Q: What surface of the target does this binder cover?

A: It covers one face of a helix and the neighboring loops on UPF0102 protein ENW30_01265, from Bacteria candidate phyla. Every structure here is modelled, and every effect on binding is computed rather than measured.

Q: The target's sequence is: MGCERKNTGEAGEKLAADYLKKHSFKIIAQNYKTKIGEIDILAQQKNDIVVIEVKTKSTNQFGEGFEMVNFFKRQKLLQLAKLIQIKYPDKTIRIDVVSVNTSQNPPEIKHFENAVED

The starting design, a 94-residue minibinder, is: MSEEEKEKKLTINLYFTAQDVEVLQKVIIEDEDLSLEEKVKHLEIALKLTSKSVEKIEEKYGKNPENPAYKEGKEELEELKKKLEKLEEKLKNQ

The predicted pose of the binder on its target:
């Protein structure tokens, strides 16, 4: 390997960003910081501004079994999306999840559109 | 296309609770990267969204001051109007 393995989170975000670029997304920002939290990837697809949460997995476990923990993350992501809506009032705002499973080579990437809704 | 046409296409489908508005208006006002003009524009949008949320409560449940969501929404709407007026005054004095 030409370089050392990166942190799972950083490697997952890079893979997600590369995936999105190949699928006609324009990356607006990565690690977009606000006073109320951080957005992993902020991107545009046509008239949509997309708030993207990246989940990196090193196993084949299901993430859906953690809905109670995800409840607070959903509320934070919705507040972030509402802040983005104020900044882009003429765009549709949606929240997507990109799952990167690094337990495989090549890594498996799954894209869940509108994964978090109000 | 004109900016007027872009503003007509408000595609907001997110519901702004009084708590959301309280948090977000502070974020906007305190954002050092926003000009005063940008803060005013963002608060105007927040005001429109809050007003629409209150109108939906009125349509569904009536103007009931004992309904917490209605009461809190009206209070936040009034507070937003006051803050927006203060920022507009600052903008005029700039």
């Amino acid at each position: 390997m030409g370089c050392e393995r990166k942190n799972t989170g950083e490697a997952g975000e890079k893979l997600a960003a590369d995936y999105l670029k190949k699928h006609s997304f324009k990356i607006i920002a990565q690690n977009y910081k606000t006073k109320i939290g951080e957005i992993d990837i902020l991107a545009q697809q046509k008239n949509d501004i997309v708030v993207i949460e990246v989940k990196t997995k090193s196993t084949n476990q299901f993430g859906e079994g953690f809905e109670m923990v995800n409840f607070f993350k959903r509320q934070k992501l919705l507040q972030l999306a509402k802040l983005i809506q104020i900044k882009y009032p003429d765009k549709t705002i949606r929240i997507d999840v990109v799952s990167v499973n690094t337990s495989q080579n090549p890594p498996e990437i799954k894209h869940f559109e509108n994964a978090v809704e109000d | 296309m004109s900016e007027e046409e872009k503003e007509k296409k408000l595609t907001i489908n997110l519901y702004f609770t009084a708590q959301d508005v309280e948090v977000l208006q502070k974020v906007i006002i305190e954002d050092e990267d926003l000009s005063l003009e940008e803060k005013v524009k963002h608060l105007e949008i927040a005001l429109k969204l809050t007003s629409k949320s209150v109108e939906k409560i009125e349509e569904k449940y009536g103007k009931n001051p004992e309904n917490p969501a209605y009461k809190e929404g009206k209070e936040e709407l009034e507070e937003l109007k006051k803050k927006l007026e203060k920022l507009e005054e600052k903008l005029k004095n700039q």

How do they meet?

A: From a binder loop, Leu10 rests on target Pro89, Ile12 on Gln85, Leu14 on Ala81 and Lys82, and Phe16 on Lys82 and Ile86. The binder's second helix lies against target Lys82, Leu83 and Ile86 and reaches Lys35, while its third meets Ile86 and Pro89.

Q: What does T11I do in the binder's loop?

A: It is computed to be neutral and is not kept. Thr11 only grazes the target, whereas isoleucine makes backbone hydrogen bonds with target Gln85 and Pro89 and leans on Asp90 and Lys91. These extra contacts bring no predicted gain.

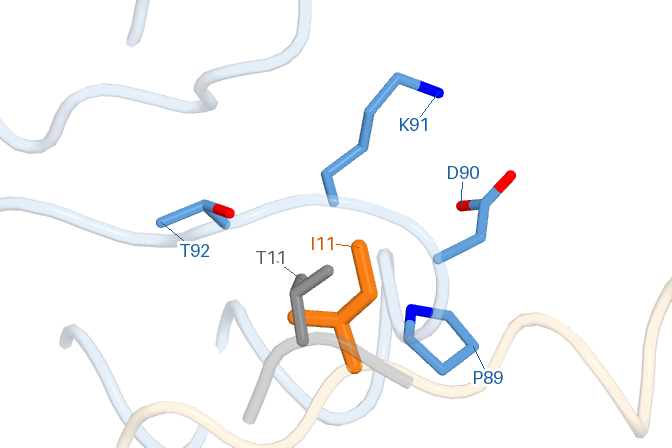
T11I, with the old side chain gray, the new one orange, and target Pro89, Asp90, Lys91 and Thr92 blue. These views use one predicted model apiece and draw its polar contacts as dashes; the description keeps to bonds found in a majority of the models.

Q: And L24Y, in the second helix?

A: This mutant is computed to be unfavorable. Leu24 sits against target Lys82, Leu83 and Ile86, and tyrosine retains only the latter two. The binder shifts, making new contacts elsewhere but losing the packing of its own Leu10 and Leu14. The larger, more polar ring probably fits this spot poorly.

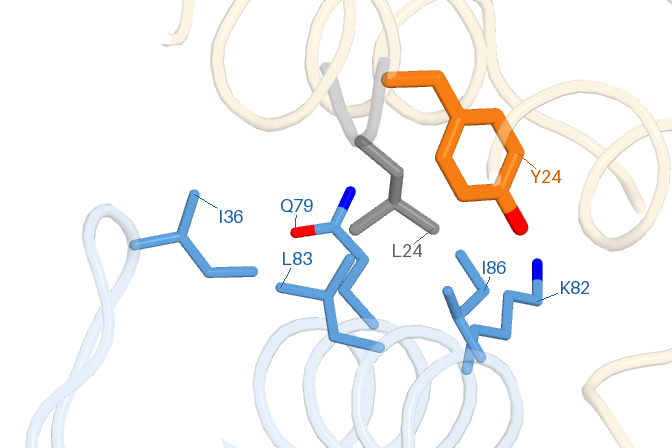
L24Y among target Ile36, Gln79, Lys82, Leu83 and Ile86.

Q: What about K9R, in the first helix?

A: The computed effect is neutral. Lys9 brushes target Asn47, Pro89 and Asp90, and arginine, with the same charge, finds no lasting partner.

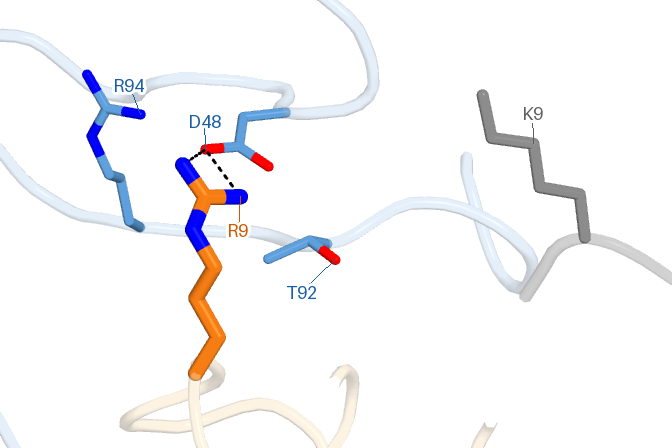
K9R near target Asp48, Thr92 and Arg94, with the old binder overlaid on the new pose.

Q: How does L34V/L49S fare?

A: It is computed to be strongly unfavorable. Beforehand, binder Leu34, in a loop, has no regular target contact, and Leu49, in the third helix, just reaches target Ile86. The mutant cannot be placed reliably. Losing hydrophobic bulk may loosen the binder's fold, but neither edit can be singled out.

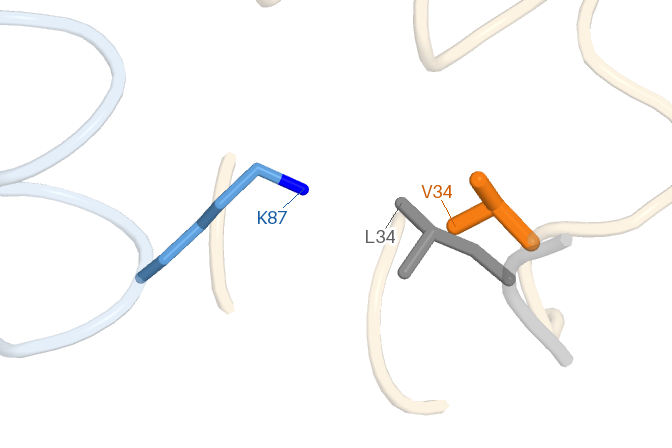
L34V overlaid on the earlier pose, near target Lys87.

Q: What happens with D20A, in the second helix?

A: The edit is computed to be highly unfavorable. Asp20 lies against target Lys82 and forms a salt bridge with it. Alanine cannot pair with that positive charge, which plausibly explains why no dependable binding arrangement emerges.

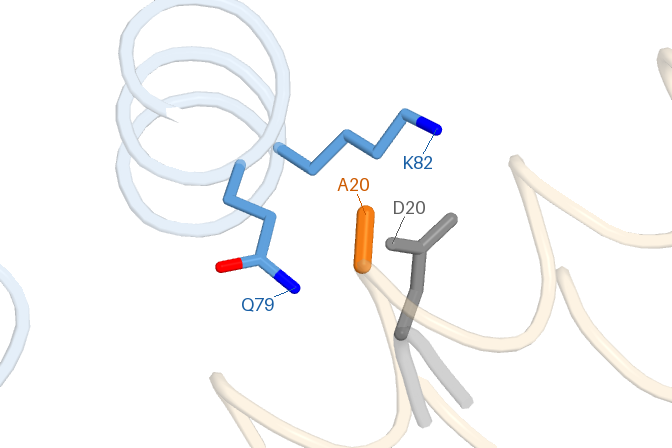
D20A overlaid on the earlier pose, beside target Gln79 and Lys82.

Q: And F16E, in the loop?

A: Glutamate there is computed to be very unfavorable. Phe16 covers target Lys82 and Ile86, while the mutant's placement is uncertain. An acid might seem a good partner for lysine, but the site appears to need a nonpolar surface against the isoleucine and the lysine's hydrocarbon stem.

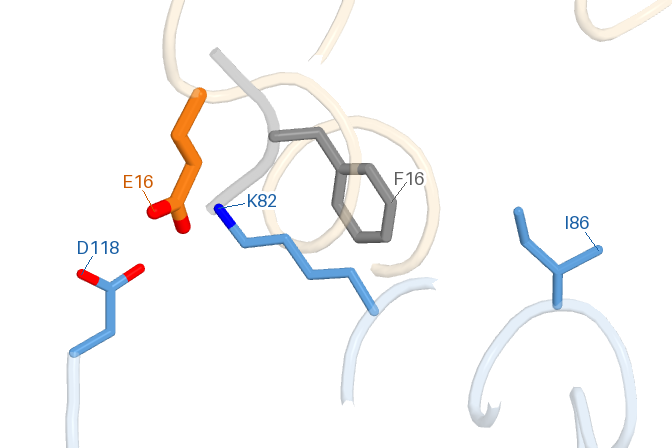
F16E beside target Lys82, Ile86 and Asp118.

Q: What does E72L do in the fourth helix?

A: It is computed to be strongly unfavorable. Glu72 has no persistent contact with the target, yet the leucine mutant lacks a trustworthy pose. The interface contacts do not explain this.

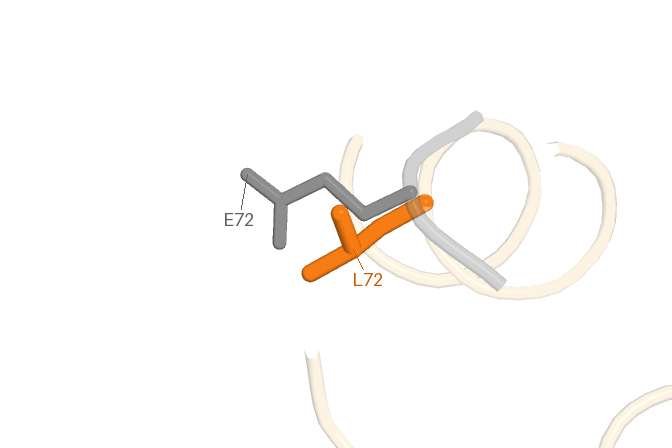
E72L overlaid on the earlier pose, with no target residue close enough to draw.

Q: How about T11Y?

A: It comes out neutral, so the starting sequence remains the best design so far. Like isoleucine, tyrosine replaces threonine's glancing contacts with backbone hydrogen bonds to target Gln85 and Pro89, and it rests on Asp90. Added bulk here seems to matter little.

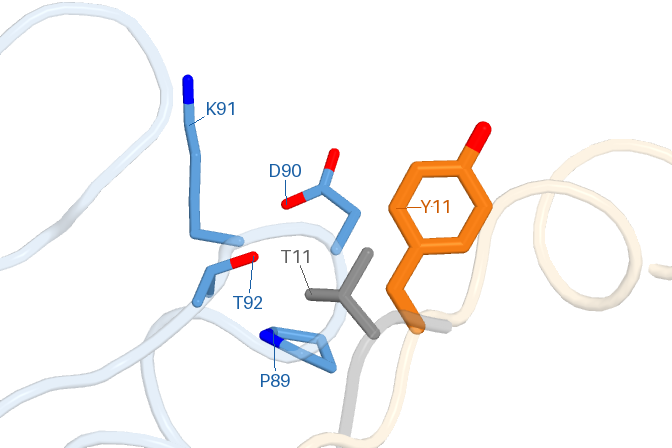
T11Y beside target Pro89, Asp90, Lys91 and Thr92.

Q: And I12K, one residue along?

A: This is computed to be favorable and becomes the best design so far. Ile12 presses on target Gln85, whereas lysine only skims Gln85, Thr92 and Ile93. Meanwhile, binder Leu49 settles onto target Gln85 and Ile86. The benefit may come from that repacking, or from a polar residue suiting this part of the loop.

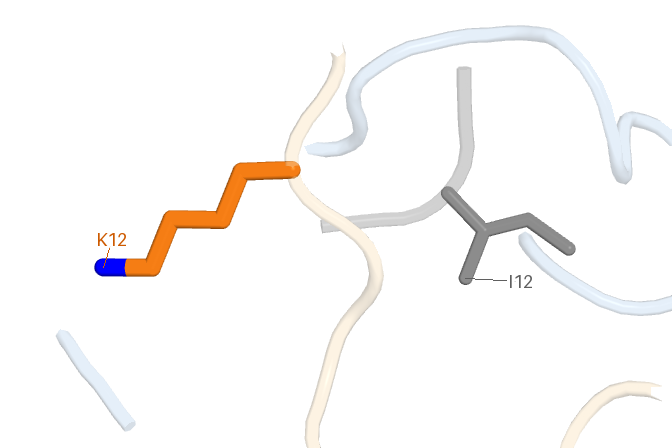
I12K, with the old binder overlaid on the new pose and no target residue close enough to draw.

Q: With I12K carried forward, what does T11K do?

A: It is computed to make no real difference. In this background, neither threonine nor lysine stays in contact with the target, so the added charge has no evident partner.

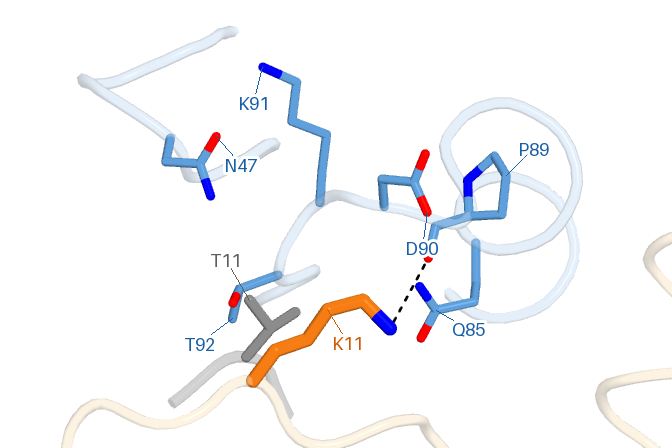
T11K with target Asn47, Gln85 and Pro89 through Thr92.

Q: What about T11I/I28V?

A: The pair is computed to be highly unfavorable. Binder Thr11 has no steady partner, but Ile28, in the second helix, rests on target Ile86. The mutant has no reliable placement. Since T11I was neutral earlier, shortening Ile28 is the likelier cause, though I28V is not tested alone.

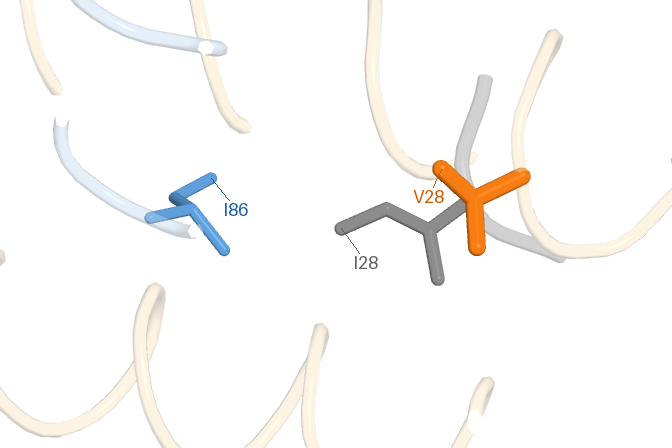
I28V overlaid on the earlier pose, beside target Ile86.

Q: And L24F/D31Y?

A: This mutant is computed to be very unfavorable. Binder Leu24 nestles against target Lys82, Leu83 and Ile86, while Asp31, in a binder loop, grazes target Lys35. With both aromatic, no convincing complex emerges. Crowding at position 24 would agree with L24Y, but either edit could contribute.

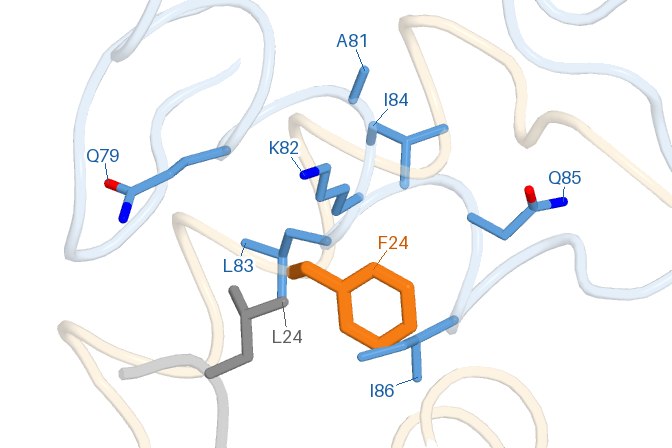
L24F overlaid on the earlier pose, with target Gln79 and Ala81 through Ile86.

Q: How does K12S/V27A fare?

A: It is computed to be favorable, and both edits enter the best design so far. Where Lys12 only skimmed target Gln85, serine sits against it and forms a hydrogen bond. In the second helix, Val27 lay on target Lys35 and Leu83, whereas alanine just brushes Lys35 and Ile36.

Binder Val23 gains contact with target Ile36 and Gln79, while binder Leu14 and Leu49 let go of target Ile93 and Gln85, respectively. Smaller side chains may let the binder seat differently, but the two edits' contributions cannot be separated.

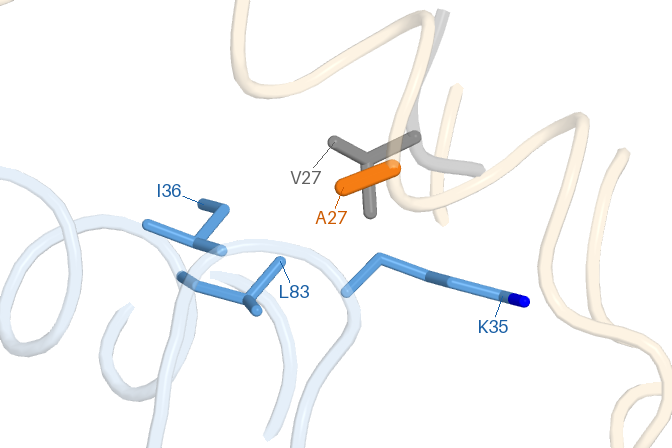
V27A beside target Lys35, Ile36 and Leu83.

Q: On that design, what does L24F/A46E do?

A: The result is computed to be strongly unfavorable. Binder Leu24 and Ala46, the latter in the third helix, both touch target Ile86, and the mutant's pose is unresolved. A bulky ring, a charge beside that hydrophobic residue, or both could be responsible.

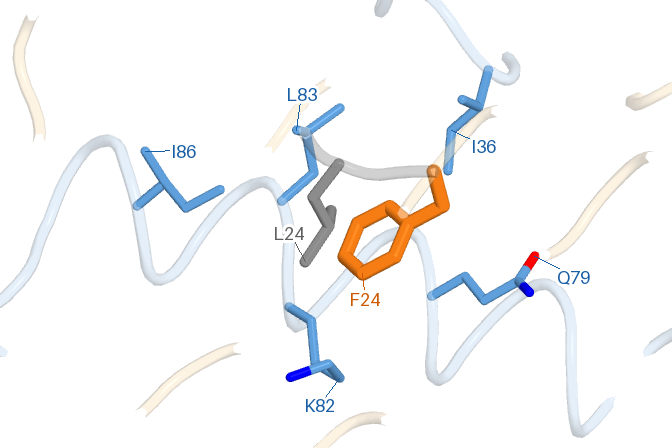
L24F among target Ile36, Gln79, Lys82, Leu83 and Ile86.

Q: What about T11E/Y15S, both in the loop?

A: Together they are computed to be neutral. Glutamate gives up Thr11's faint contacts, while serine preserves Tyr15's backbone hydrogen bonds to target Lys82 and Asp118. Bonds made through the backbone presumably do not need the ring.

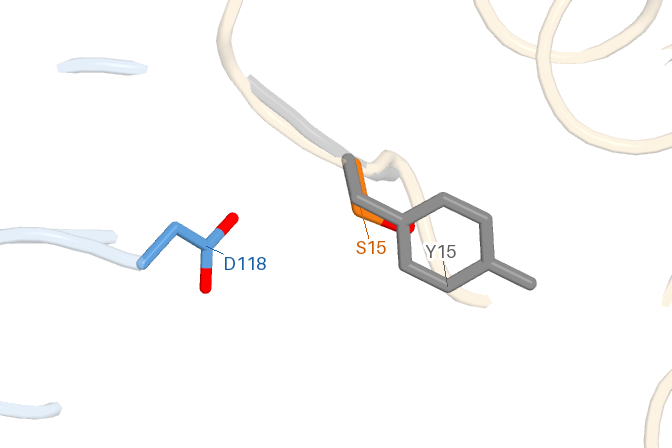
Y15S beside target Asp118.

Q: And K9Y/Y15V?

A: The prediction is essentially unchanged. Binder Lys9 grazes target Pro89 and Asp90, and tyrosine grazes only Asp90. Valine at binder position 15 keeps the same backbone hydrogen bonds, again suggesting that this side chain is replaceable.

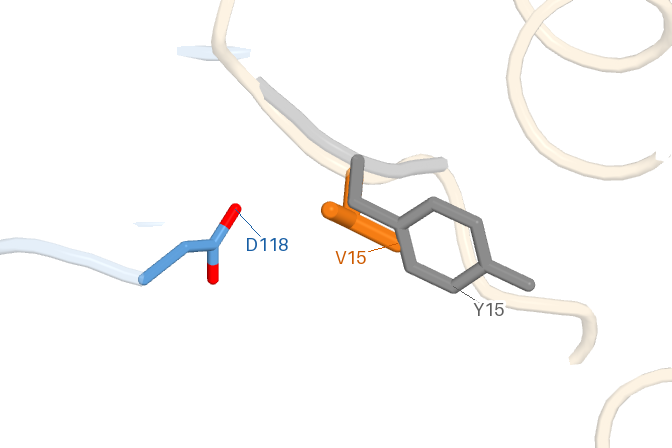
Y15V beside target Asp118.

Q: What happens with I28M/A46F?

A: This combination is computed to be highly unfavorable. Both positions still touch target Ile86, and methionine also reaches Leu83. Binder Leu14 regains target Ile93, but binder Asp20 loses a hydrogen bond to target Gln79. The added bulk may disturb the fit despite the extra contacts, though neither edit is isolated.

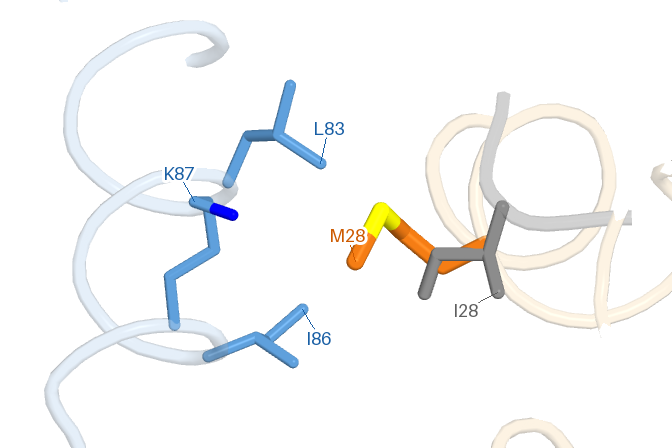
I28M beside target Leu83, Ile86 and Lys87.

Q: And A46L?

A: Leucine is computed to be neutral and is not kept. Like alanine, it touches target Ile86, but binder Leu10, Phe16 and Val23 lose their respective contacts with target Pro89, Ile86 and Gln79. Those losses may offset anything the larger side chain adds.

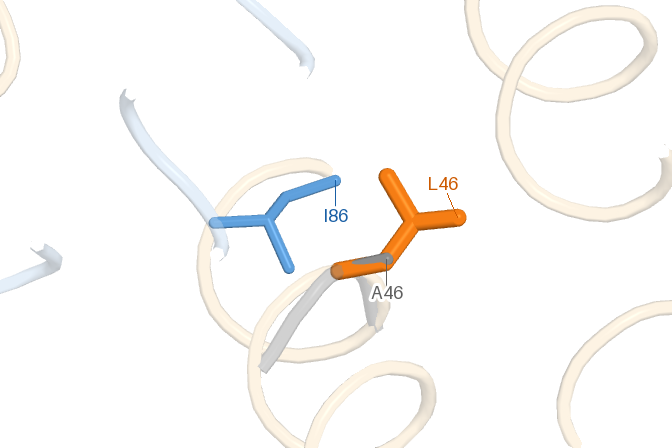
A46L beside target Ile86.

Q: Which design is best overall?

A: The one carrying I12S/V27A relative to the start. It is computed to be far more favorable than the starting design, with a confidently predicted interface. Its sequence is: MSEEEKEKKLTSNLYFTAQDVEVLQKAIIEDEDLSLEEKVKHLEIALKLTSKSVEKIEEKYGKNPENPAYKEGKEELEELKKKLEKLEEKLKNQ

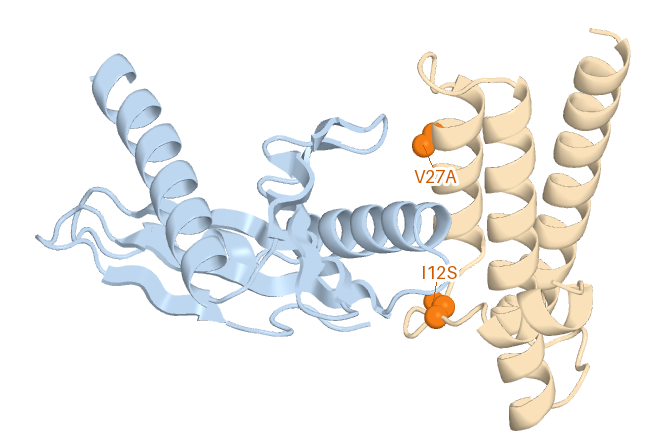
The whole final complex, with the target pale blue, the binder pale orange and the I12S/V27A side chains as orange spheres.

Q: What does this target want from a binder?

A: The predictions favor a close hydrophobic fit around target Ile86, supplied by binder Phe16, Leu24, Ile28, Ile45, Ala46 and Leu49, alongside His42. Binder Leu10, Leu14 and Val23 extend that nonpolar cover. Target Lys82 appears to want both an acidic partner, binder Asp20, and nonpolar packing from binder Leu14, Phe16 and Leu24. Binder position 15 bonds through its backbone and, like positions 9 and 11, accepts varied side chains.

They also favor a polar residue at binder position 12, near target Gln85, with the best result coming from serine there combined with alanine at 27.

In the binder, they disfavor removing Asp20's charge, making Phe16 acidic or putting an aromatic ring at 24. Paired edits that replace Ile28, put glutamate or phenylalanine at 46, or put serine at 49 also fare badly, and E72L shows that a residue without target contacts is not necessarily free to change.